An aspartate stands out on the largely hydrophobic, mostly helical surface examined here, part of a resolvase/invertase-type recombinase catalytic domain-containing protein from an unclassified Marinobacterium. The binder is an 80-residue minibinder. All structures and binding effects described below are computed, and none is measured.

Target sequence: MSLFGYASIHDDEGKAQLQARLADSARVAGIELDSVAFEETSEPIQLLKILDKLKSGDLLLLSKVYDFTRLSSDQFAKVAQVLLEKQISIAACDVLDSVISLRSNDKARYLTSQVLIEMIAQQSQPARV

Starting binder: SMRKLAVDVLEVVANSPVAPEEARRRARELVERAPGLGELEVVKRATEVLEGYRGSGFMATFAAYYAGKFRRWVEAEEAQ

Computed backbone of the complex, before any changes:
């Protein structure tokens, strides 16, 4: 089980700030942060590379829910399909309870992740039907 | 099955370190009684436990999400 961090750079926050946020949340979760990827463009290229490397039971920590809500409905549907197929649990640093849930057993972690995924799906771009 | 999902959801609440004691107790009690109840009754009672959740934060969102899913299922089942 590995914890992967992901952050898109799209405001005044730099890599150092995003790294510190992810590291702090990983500490709260009690899981060592294995690696971090940064998305510097509008296209989710780094995210797709992470999804390709993820193995069943791995964890994905977002710096904020916006890292996913910024995706179009079609893009997010593809991402969510991979997460489901590989049984990946997600959390977001700006949703503290999702970070706390990572300390729980696999079932609890997954069920809370599903709620977070559904919340993000409801906030994605208008192309969602 | 909807029974399995309801029991799993209740176990998450029962074991949550952030959930209020009342919510944890109600969830645990229903999990213990579930073997003696039919699926519809388990899901109906699970809905009531989750709708009665009196906390804040993400776990309140978690409870509301599954309460809604279970209530819709119960209404569809009773409409048959």
């Amino acid at each position: 089980m590995s914890l992967f961090g992901y952050a898109s750079i799209h405001d005044d926050e730099g890599k150092a700030q995003l790294q510190a946020r992810l590291a702090d949340s990983a500490r709260v979760a009690g899981i060592e942060l294995d690696s971090v990827a940064f998305e510097e463009t509008s296209e989710p290229i780094q995210l797709l590379k992470i999804l390709d490397k993820l193995k069943s039971g791995d964890l994905l920590l977002l710096s904020k829910v916006y890292d996913f809500t910024r995706l179009s409905s079609d893009q997010f549907a593809k991402v969510a399909q991979v997460l489901l197929e590989k049984q990946i649990s997600i959390a977001a640093c700006d949703v503290l309870d999702s970070v706390i849930s990572l300390r729980s057993n696999d079932k609890a972690r997954y069920l809370t992740s599903q709620v977070l995924i559904e919340m993000i799906a409801q906030q994605s771009q208008p192309a969602r039907v | 099955s909807m029974r399995k999902l309801a029991v799993d959801v209740l176990e998450v609440v029962a074991n949550s370190p952030v959930a209020p004691e009342e919510a944890r107790r109600r969830a645990r009690e229903l999990v213990e009684r579930a073997p003696g109840l039919g699926e519809l009754e388990v899901v109906k009672r699970a809905t009531e436990v989750l709708e009665g959740y009196r906390g804040s934060g993400f776990m309140a969102t978690f409870a509301a999400y599954y309460a809604g899913k279970f209530r819709r299922w119960v209404e569809a089942e009773e409409a048959q």

In the starting model, binder helix 4 lays Phe58, Thr61, Phe62, Tyr65 and Tyr66 across a target patch that includes Leu111, Val115 and Met119, and the backbone of Phe58 hydrogen-bonds to the target's Asp97. From binder helix 1, Val12 rests on target Ala108, while Asp8 and Glu11 form salt bridges with target Lys107. Each mutant is built on the running best, initially this design, and compared with it.

## Mutant 1

T61L/Y66F is predicted to be helpful. On binder helix 4, Phe66 touches target Leu111 as well as Val115, which the tyrosine already reached. Leu61 only grazes Val115 and Met119, whereas threonine lay against Met119, and binder Phe58 loses that methionine too. Shedding two hydroxyls may suit this nonpolar patch, although neither change can be credited separately. Both are carried forward.

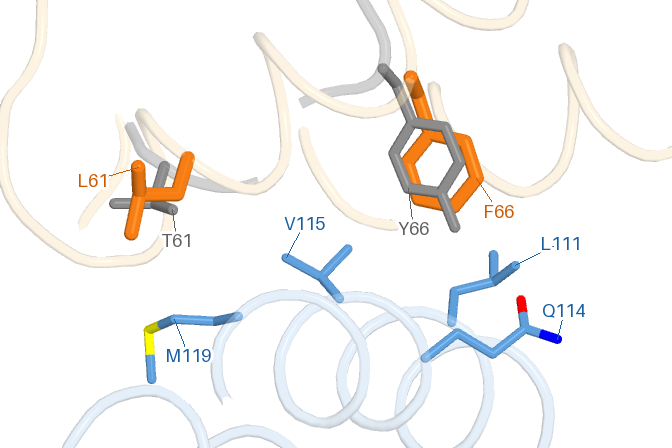
Y66F and T61L near target Leu111, Gln114, Val115 and Met119, with old side chains gray, new ones orange and target residues blue. Each close-up shows one of several predicted models, with close polar atoms joined by dashes; the text follows the consensus of the predictions, so the two can differ.

## Mutant 2

L5Y/F66R is predicted to be very harmful, and no reliable pose emerges. Binder Leu5, on helix 1, previously brushed target Leu111, and Phe66 covered Leu111 and Val115. Placing a charged arginine against these hydrocarbon side chains is a plausible cause, but the tyrosine may contribute. The pair is discarded.

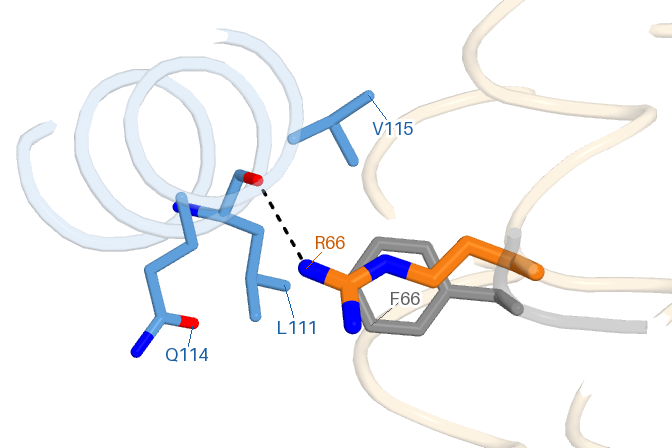
F66R beside target Leu111, Gln114 and Val115.

## Mutant 3

The single change S16H is predicted to be helpful. The serine, in a binder loop, made no lasting contact, whereas histidine lies against target Ile100 and Ser101 and hydrogen-bonds to the latter. The backbone of binder Met59 also gains a hydrogen bond to Asp97. A ring with both a flat face and polar nitrogens seems well matched to this mixed edge of the site, and His16 joins the running best.

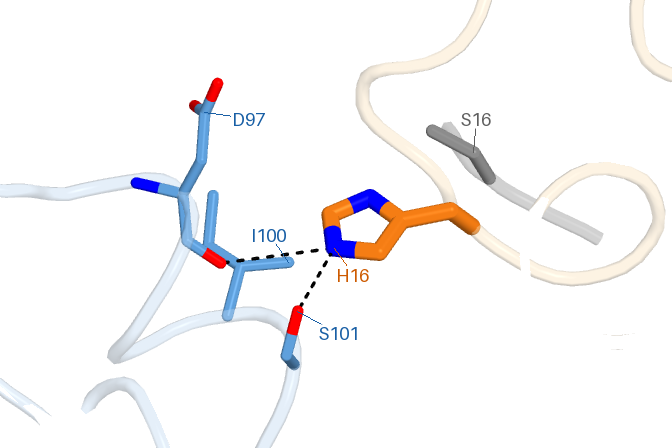
S16H with target Asp97, Ile100 and Ser101.

## Mutant 4

Together, V18S/S56P are predicted to be helpful. Binder loop position 18 exchanges nonpolar contact with target Ile100 for a hydrogen bond to Asp97, whose carboxylate is a natural partner for a hydroxyl. In another loop, Pro56 gives up the serine's faint contact with Asp97. The new bond or a stiffer loop could explain the gain, and both changes stay.

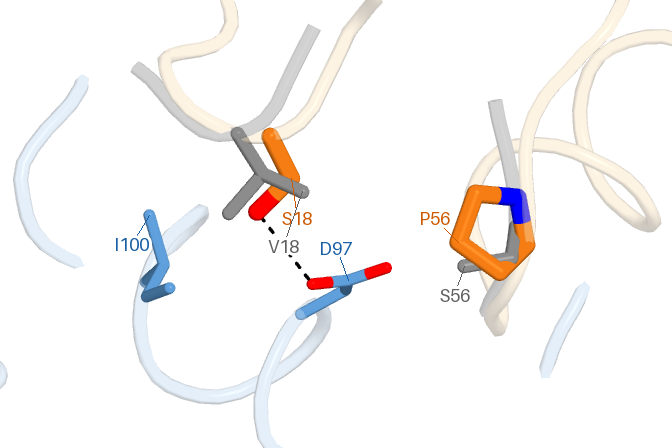
V18S and S56P near target Asp97 and Ile100.

## Mutant 5

H16S/S18V, which restores two starting residues, is predicted to be strongly harmful. Binder His16 had touched target Asp97 and Ile100 and hydrogen-bonded to Ser101 and the Asp97 backbone, none of which serine maintains. Val18 merely skims Asp97 and Ile100 in place of the hydrogen bond, and Phe58 loses Met119. Since Pro56 remains, the proline evidently cannot compensate for these loop contacts. The running best stands.

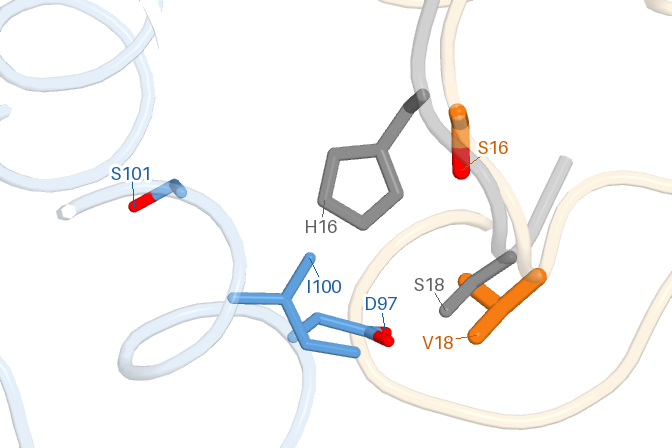
H16S and S18V with target Asp97, Ile100 and Ser101.

## Mutant 6

For D8E/V9S/F62L, the prediction is a very harmful effect. On binder helix 4, Leu62 keeps target Thr112 and Val115 but loses Leu111, which Val12 now touches. On helix 1, Ser9 grazes Leu111 as valine did, and Glu8 retains the salt bridge to Lys107 without the aspartate's packing, while Glu11 loses its bridge. Poorer hydrophobic cover of Leu111 may matter, but the causes cannot be separated. None of the changes is kept.

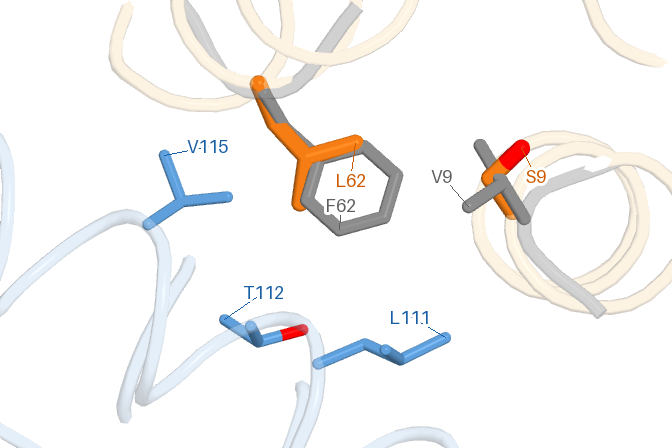
F62L and V9S beside target Leu111, Thr112 and Val115.

## Mutant 7

L5F/E11M/F66Y is predicted to be helpful. Binder Phe5 settles against target Leu111, which leucine only brushed, and Val9 now meets it too. Tyr66 covers Leu111 and Val115 and hydrogen-bonds to the Leu111 backbone. Met11 has no consistent contact, so the glutamate's salt bridge to Lys107 disappears, as do the backbone bonds from binder residues 58 and 59 to Asp97. Enclosing Leu111 more fully probably outweighs these losses, and all three changes enter the running best.

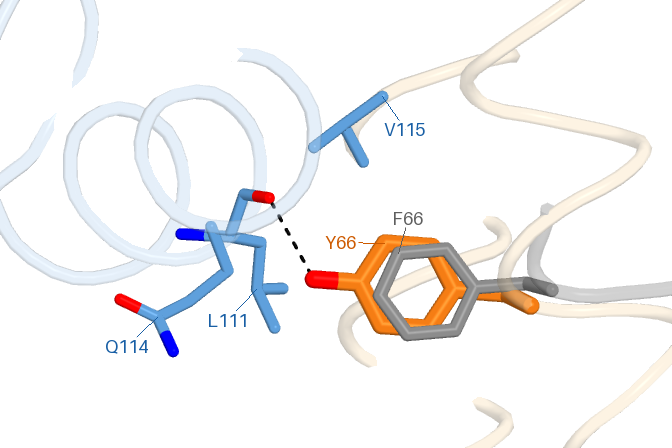
F66Y with target Leu111, Gln114 and Val115.

## Mutant 8

D8S/V12M, both on binder helix 1, is predicted to be markedly harmful. Ser8 still touches target Lys107 and Met12 still touches Ala108, while Phe58 loses Met119. These contacts hardly explain so large an effect. Removing a negative charge beside the lysine, or crowding the alanine with a longer side chain, could be responsible. The mutant is set aside.

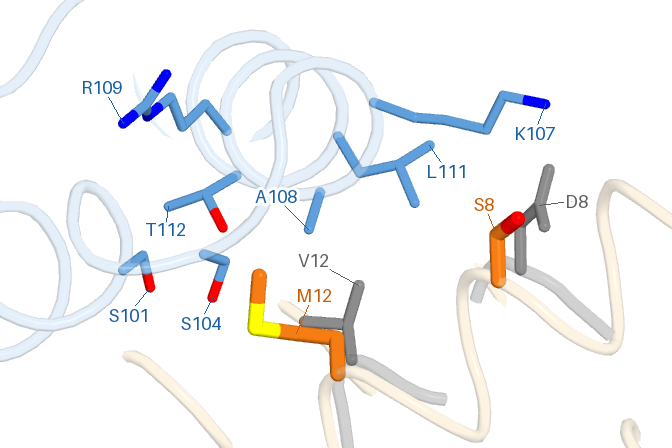
V12M and D8S among target Ser101, Ser104, Lys107, Ala108, Arg109, Leu111 and Thr112.

## Mutant 9

On its own, V12L is predicted to be very harmful. Binder Leu12 keeps target Ala108 and adds Leu111, and Met59 regains its backbone bond to Asp97, so the contacts alone do not account for the result. An alanine lets a partner helix approach closely, and one inference is that valine already fills the available room. Val12 is retained.

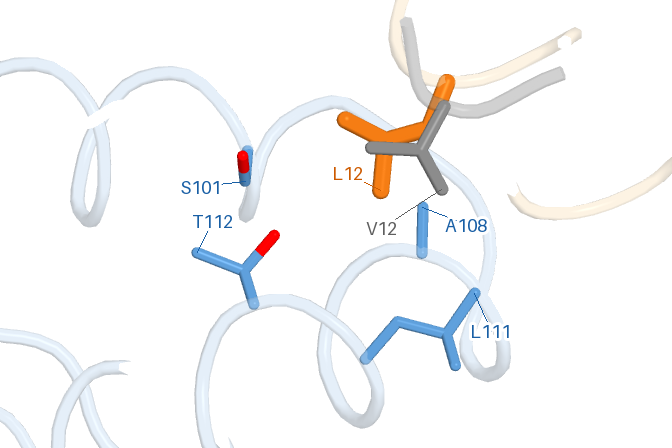
V12L with target Ser101, Ala108, Leu111 and Thr112.

## Mutant 10

F58L/Y66F is predicted to be harmful. Binder Leu58 keeps target Val95, Asp97, Thr112 and Leu116 and adds Ser98, but no longer reaches Val115 or Met119. Phe66 preserves the tyrosine's packing without its hydrogen bond, and Val9 loses Leu111. The backbone bonds from residues 58 and 59 to Asp97 return, apparently too little to offset the shorter reach and missing hydroxyl. Neither change is adopted.

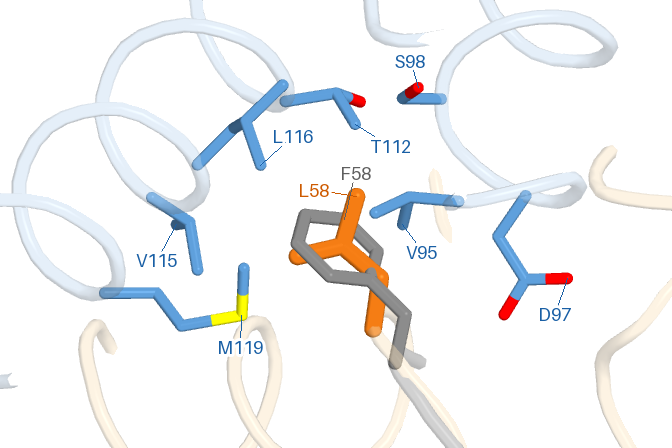
F58L among target Val95, Asp97, Ser98, Thr112, Val115, Leu116 and Met119.

## Mutant 11

L61F is predicted to be harmless, leaving the design about level with the running best. The ring extends this helix 4 position from target Met119 to Val115 and Gln122 as well. The binder seems to have room here, but the wider contact brings no evident benefit, and Leu61 stays.

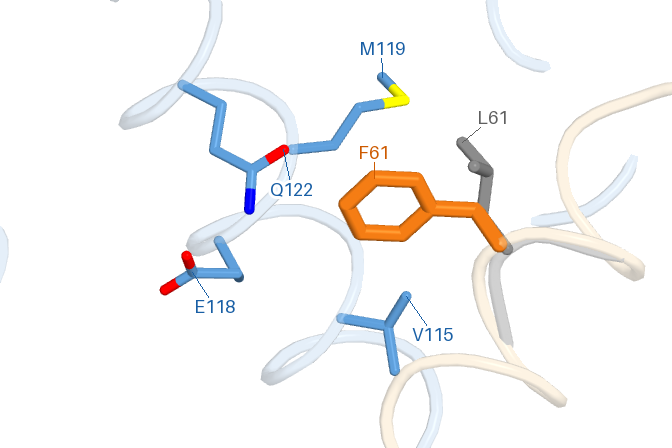
L61F beside target Val115, Glu118, Met119 and Gln122.

## Mutant 12

The combination D8W/F58K/Y66T is predicted to be severely harmful, with no dependable placement of the binder. It puts a bulky ring where Asp8 met target Lys107, a charge where Phe58 filled the hollow around Val95, Leu116 and Met119, and a short side chain where Tyr66 reached Leu111. Burying lysine is likely to be costly, though any of the three could contribute. All are dropped.

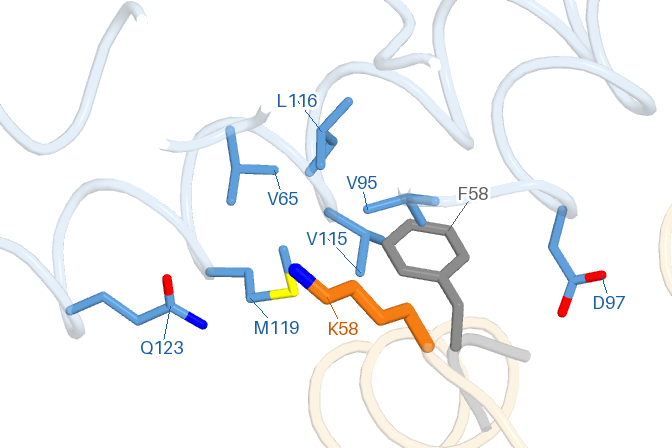
F58K, laid onto the earlier design's pose, with target Val65, Val95, Asp97, Val115, Leu116, Met119 and Gln123.

## Mutant 13

H16N/Y65D is predicted to be very harmful. The binder shifts, so that Asn16 hydrogen-bonds to target Asp52, away from the histidine's partners Asp97, Ile100 and Ser101. Asp65 grazes target Gln75, whereas the tyrosine lay on Val115 and Glu118. Binder Pro17 loses Ile100, and Phe58 and Leu61 lose Met119. Repulsion between the new aspartate and Glu118 may compound the loss of both rings. The running best is unchanged.

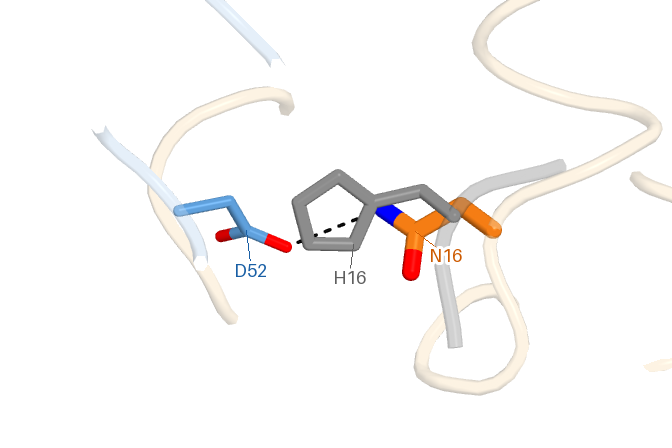
H16N near target Asp52, with the old binder laid onto the new pose.

## Mutant 14

A strongly harmful effect is predicted for V12K, which yields no trustworthy pose. Lysine replaces the compact binder valine on target Ala108 with a long, charged chain. Its size fits the crowding inferred for leucine and methionine, and burying its charge would add a further penalty. It is not carried forward.

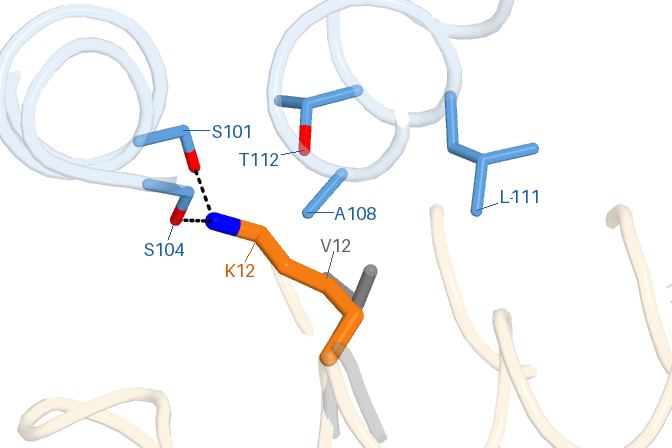
V12K with target Ser101, Ser104, Ala108, Leu111 and Thr112.

## Mutant 15

V9D/F62I/Y66D is predicted to be extremely harmful, and the binder's position becomes uncertain. All three original residues touched target Leu111, with Phe62 and Tyr66 also covering Val115. Two carboxylates would give up favorable contact with water to face this nonpolar surface, and isoleucine lacks the breadth of the ring it replaces. The set is rejected.

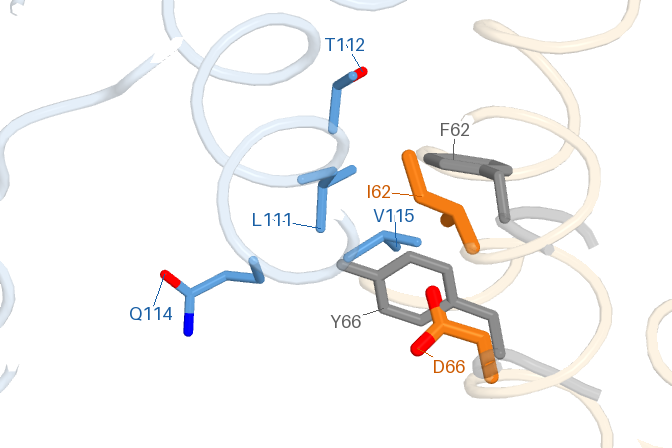
F62I and Y66D, laid onto the earlier design's pose, with target Leu111, Thr112, Gln114 and Val115.

## Mutant 16

The prediction for H16L/F58I/M59F is very harmful. Binder Leu16 touches only target Asp97 and cannot make the histidine's side-chain hydrogen bonds. Ile58 likewise keeps only Asp97, abandoning Val95, Thr112, Val115, Leu116 and Met119, and Phe59 loses the methionine's contact with Asp97. The loop and helix 4 thus appear to loosen together, and no change is retained.

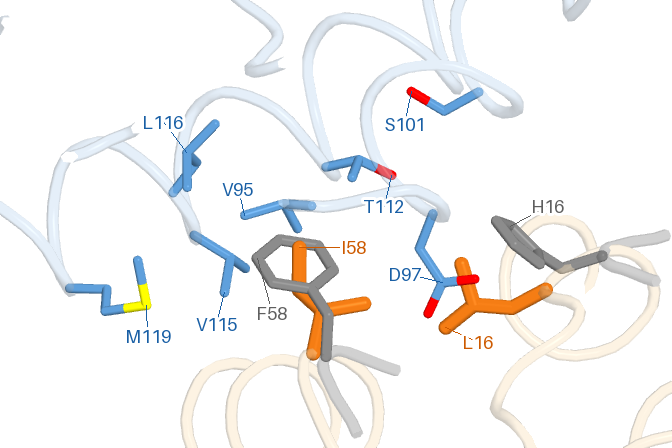
F58I and H16L with target Val95, Asp97, Ser101, Thr112, Val115, Leu116 and Met119.

## Mutant 17

F58I/Y66W is predicted to be highly harmful and gives no credible pose. Isoleucine, branched close to the binder backbone, probably cannot span the target hollow from Val95 to Met119 as Phe58 does. Tryptophan also removes the Tyr66 hydroxyl and adds bulk beside target Leu111 and Val115, so the cause remains ambiguous. The running best holds.

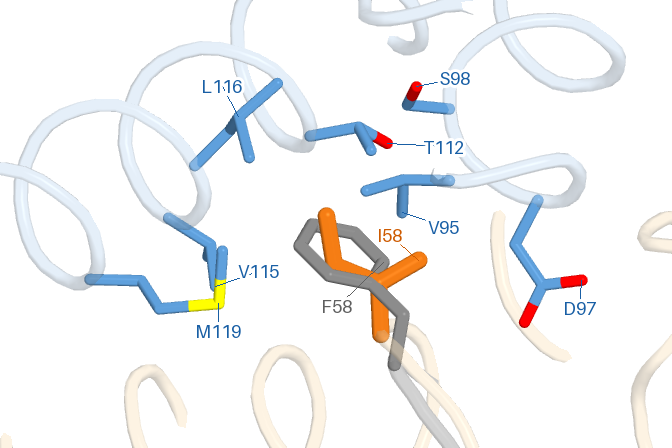
F58I among target Val95, Asp97, Ser98, Thr112, Val115, Leu116 and Met119.

## Mutant 18

V12Y/M59K is predicted to be very harmful. Binder Tyr12 extends beyond target Ala108 to Leu111 and Thr112 and hydrogen-bonds to Ser101, while Lys59 turns the methionine's contact with Asp97 into a salt bridge. However, binder His16 loses Ile100 and its bonds to Ser101 and the Asp97 backbone. The tyrosine may displace the histidine, consistent with limited space at position 12. Neither change is kept.

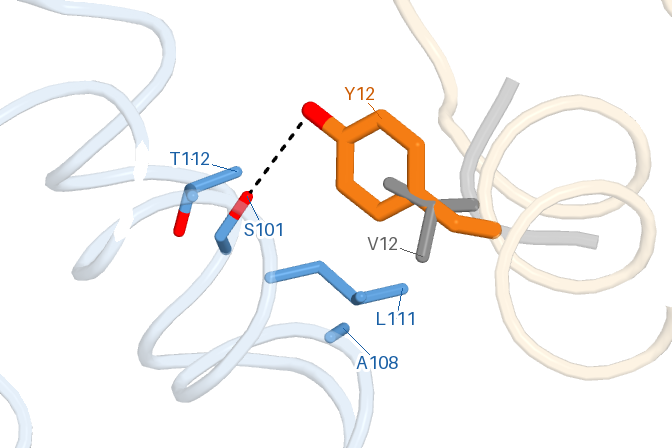
V12Y with target Ser101, Ala108, Leu111 and Thr112.

## The final design and its site

The best design overall is mutant 7, which differs from the start by L5F/E11M/S16H/V18S/S56P/T61L. It is predicted to be a large improvement, and its interface is modelled with confidence.

Final binder: SMRKFAVDVLMVVANHPSAPEEARRRARELVERAPGLGELEVVKRATEVLEGYRGPGFMALFAAYYAGKFRRWVEAEEAQ

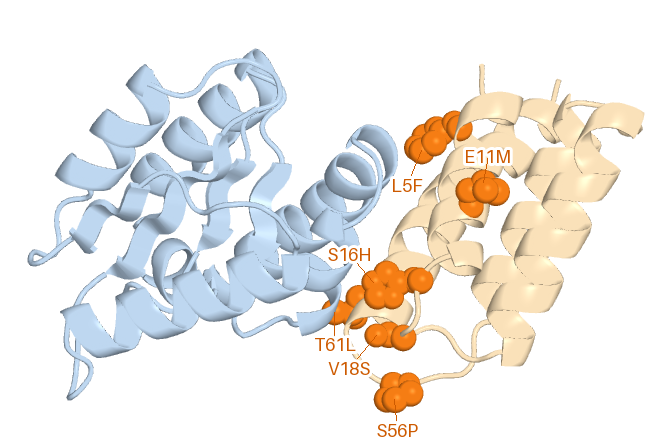
The final complex, with the target pale blue, the binder pale orange and side chains that differ from the start as orange spheres.

The predictions favor an aromatic face on binder helix 4: Phe58 in the target hollow between Val95 and Met119, Phe62 and Tyr66 over Leu111 and Val115, and Tyr65 against Val115 and Glu118, although these positions were only varied alongside others. Binder position 61 accepts leucine or phenylalanine. On helix 1, the favored design brings nonpolar Phe5 and Val9 to target Leu111, keeps Asp8 beside Lys107, and places a compact valine at position 12 against Ala108. At the edge of the site, the predictions favor hydrogen-bonding side chains in the binder loop, with His16 reaching Ser101 and the Asp97 backbone and Ser18 meeting Asp97. They argue against enlarging Val12, replacing the helix 4 rings with smaller side chains, introducing charges over the hydrophobic patch, or adding contacts at the expense of His16.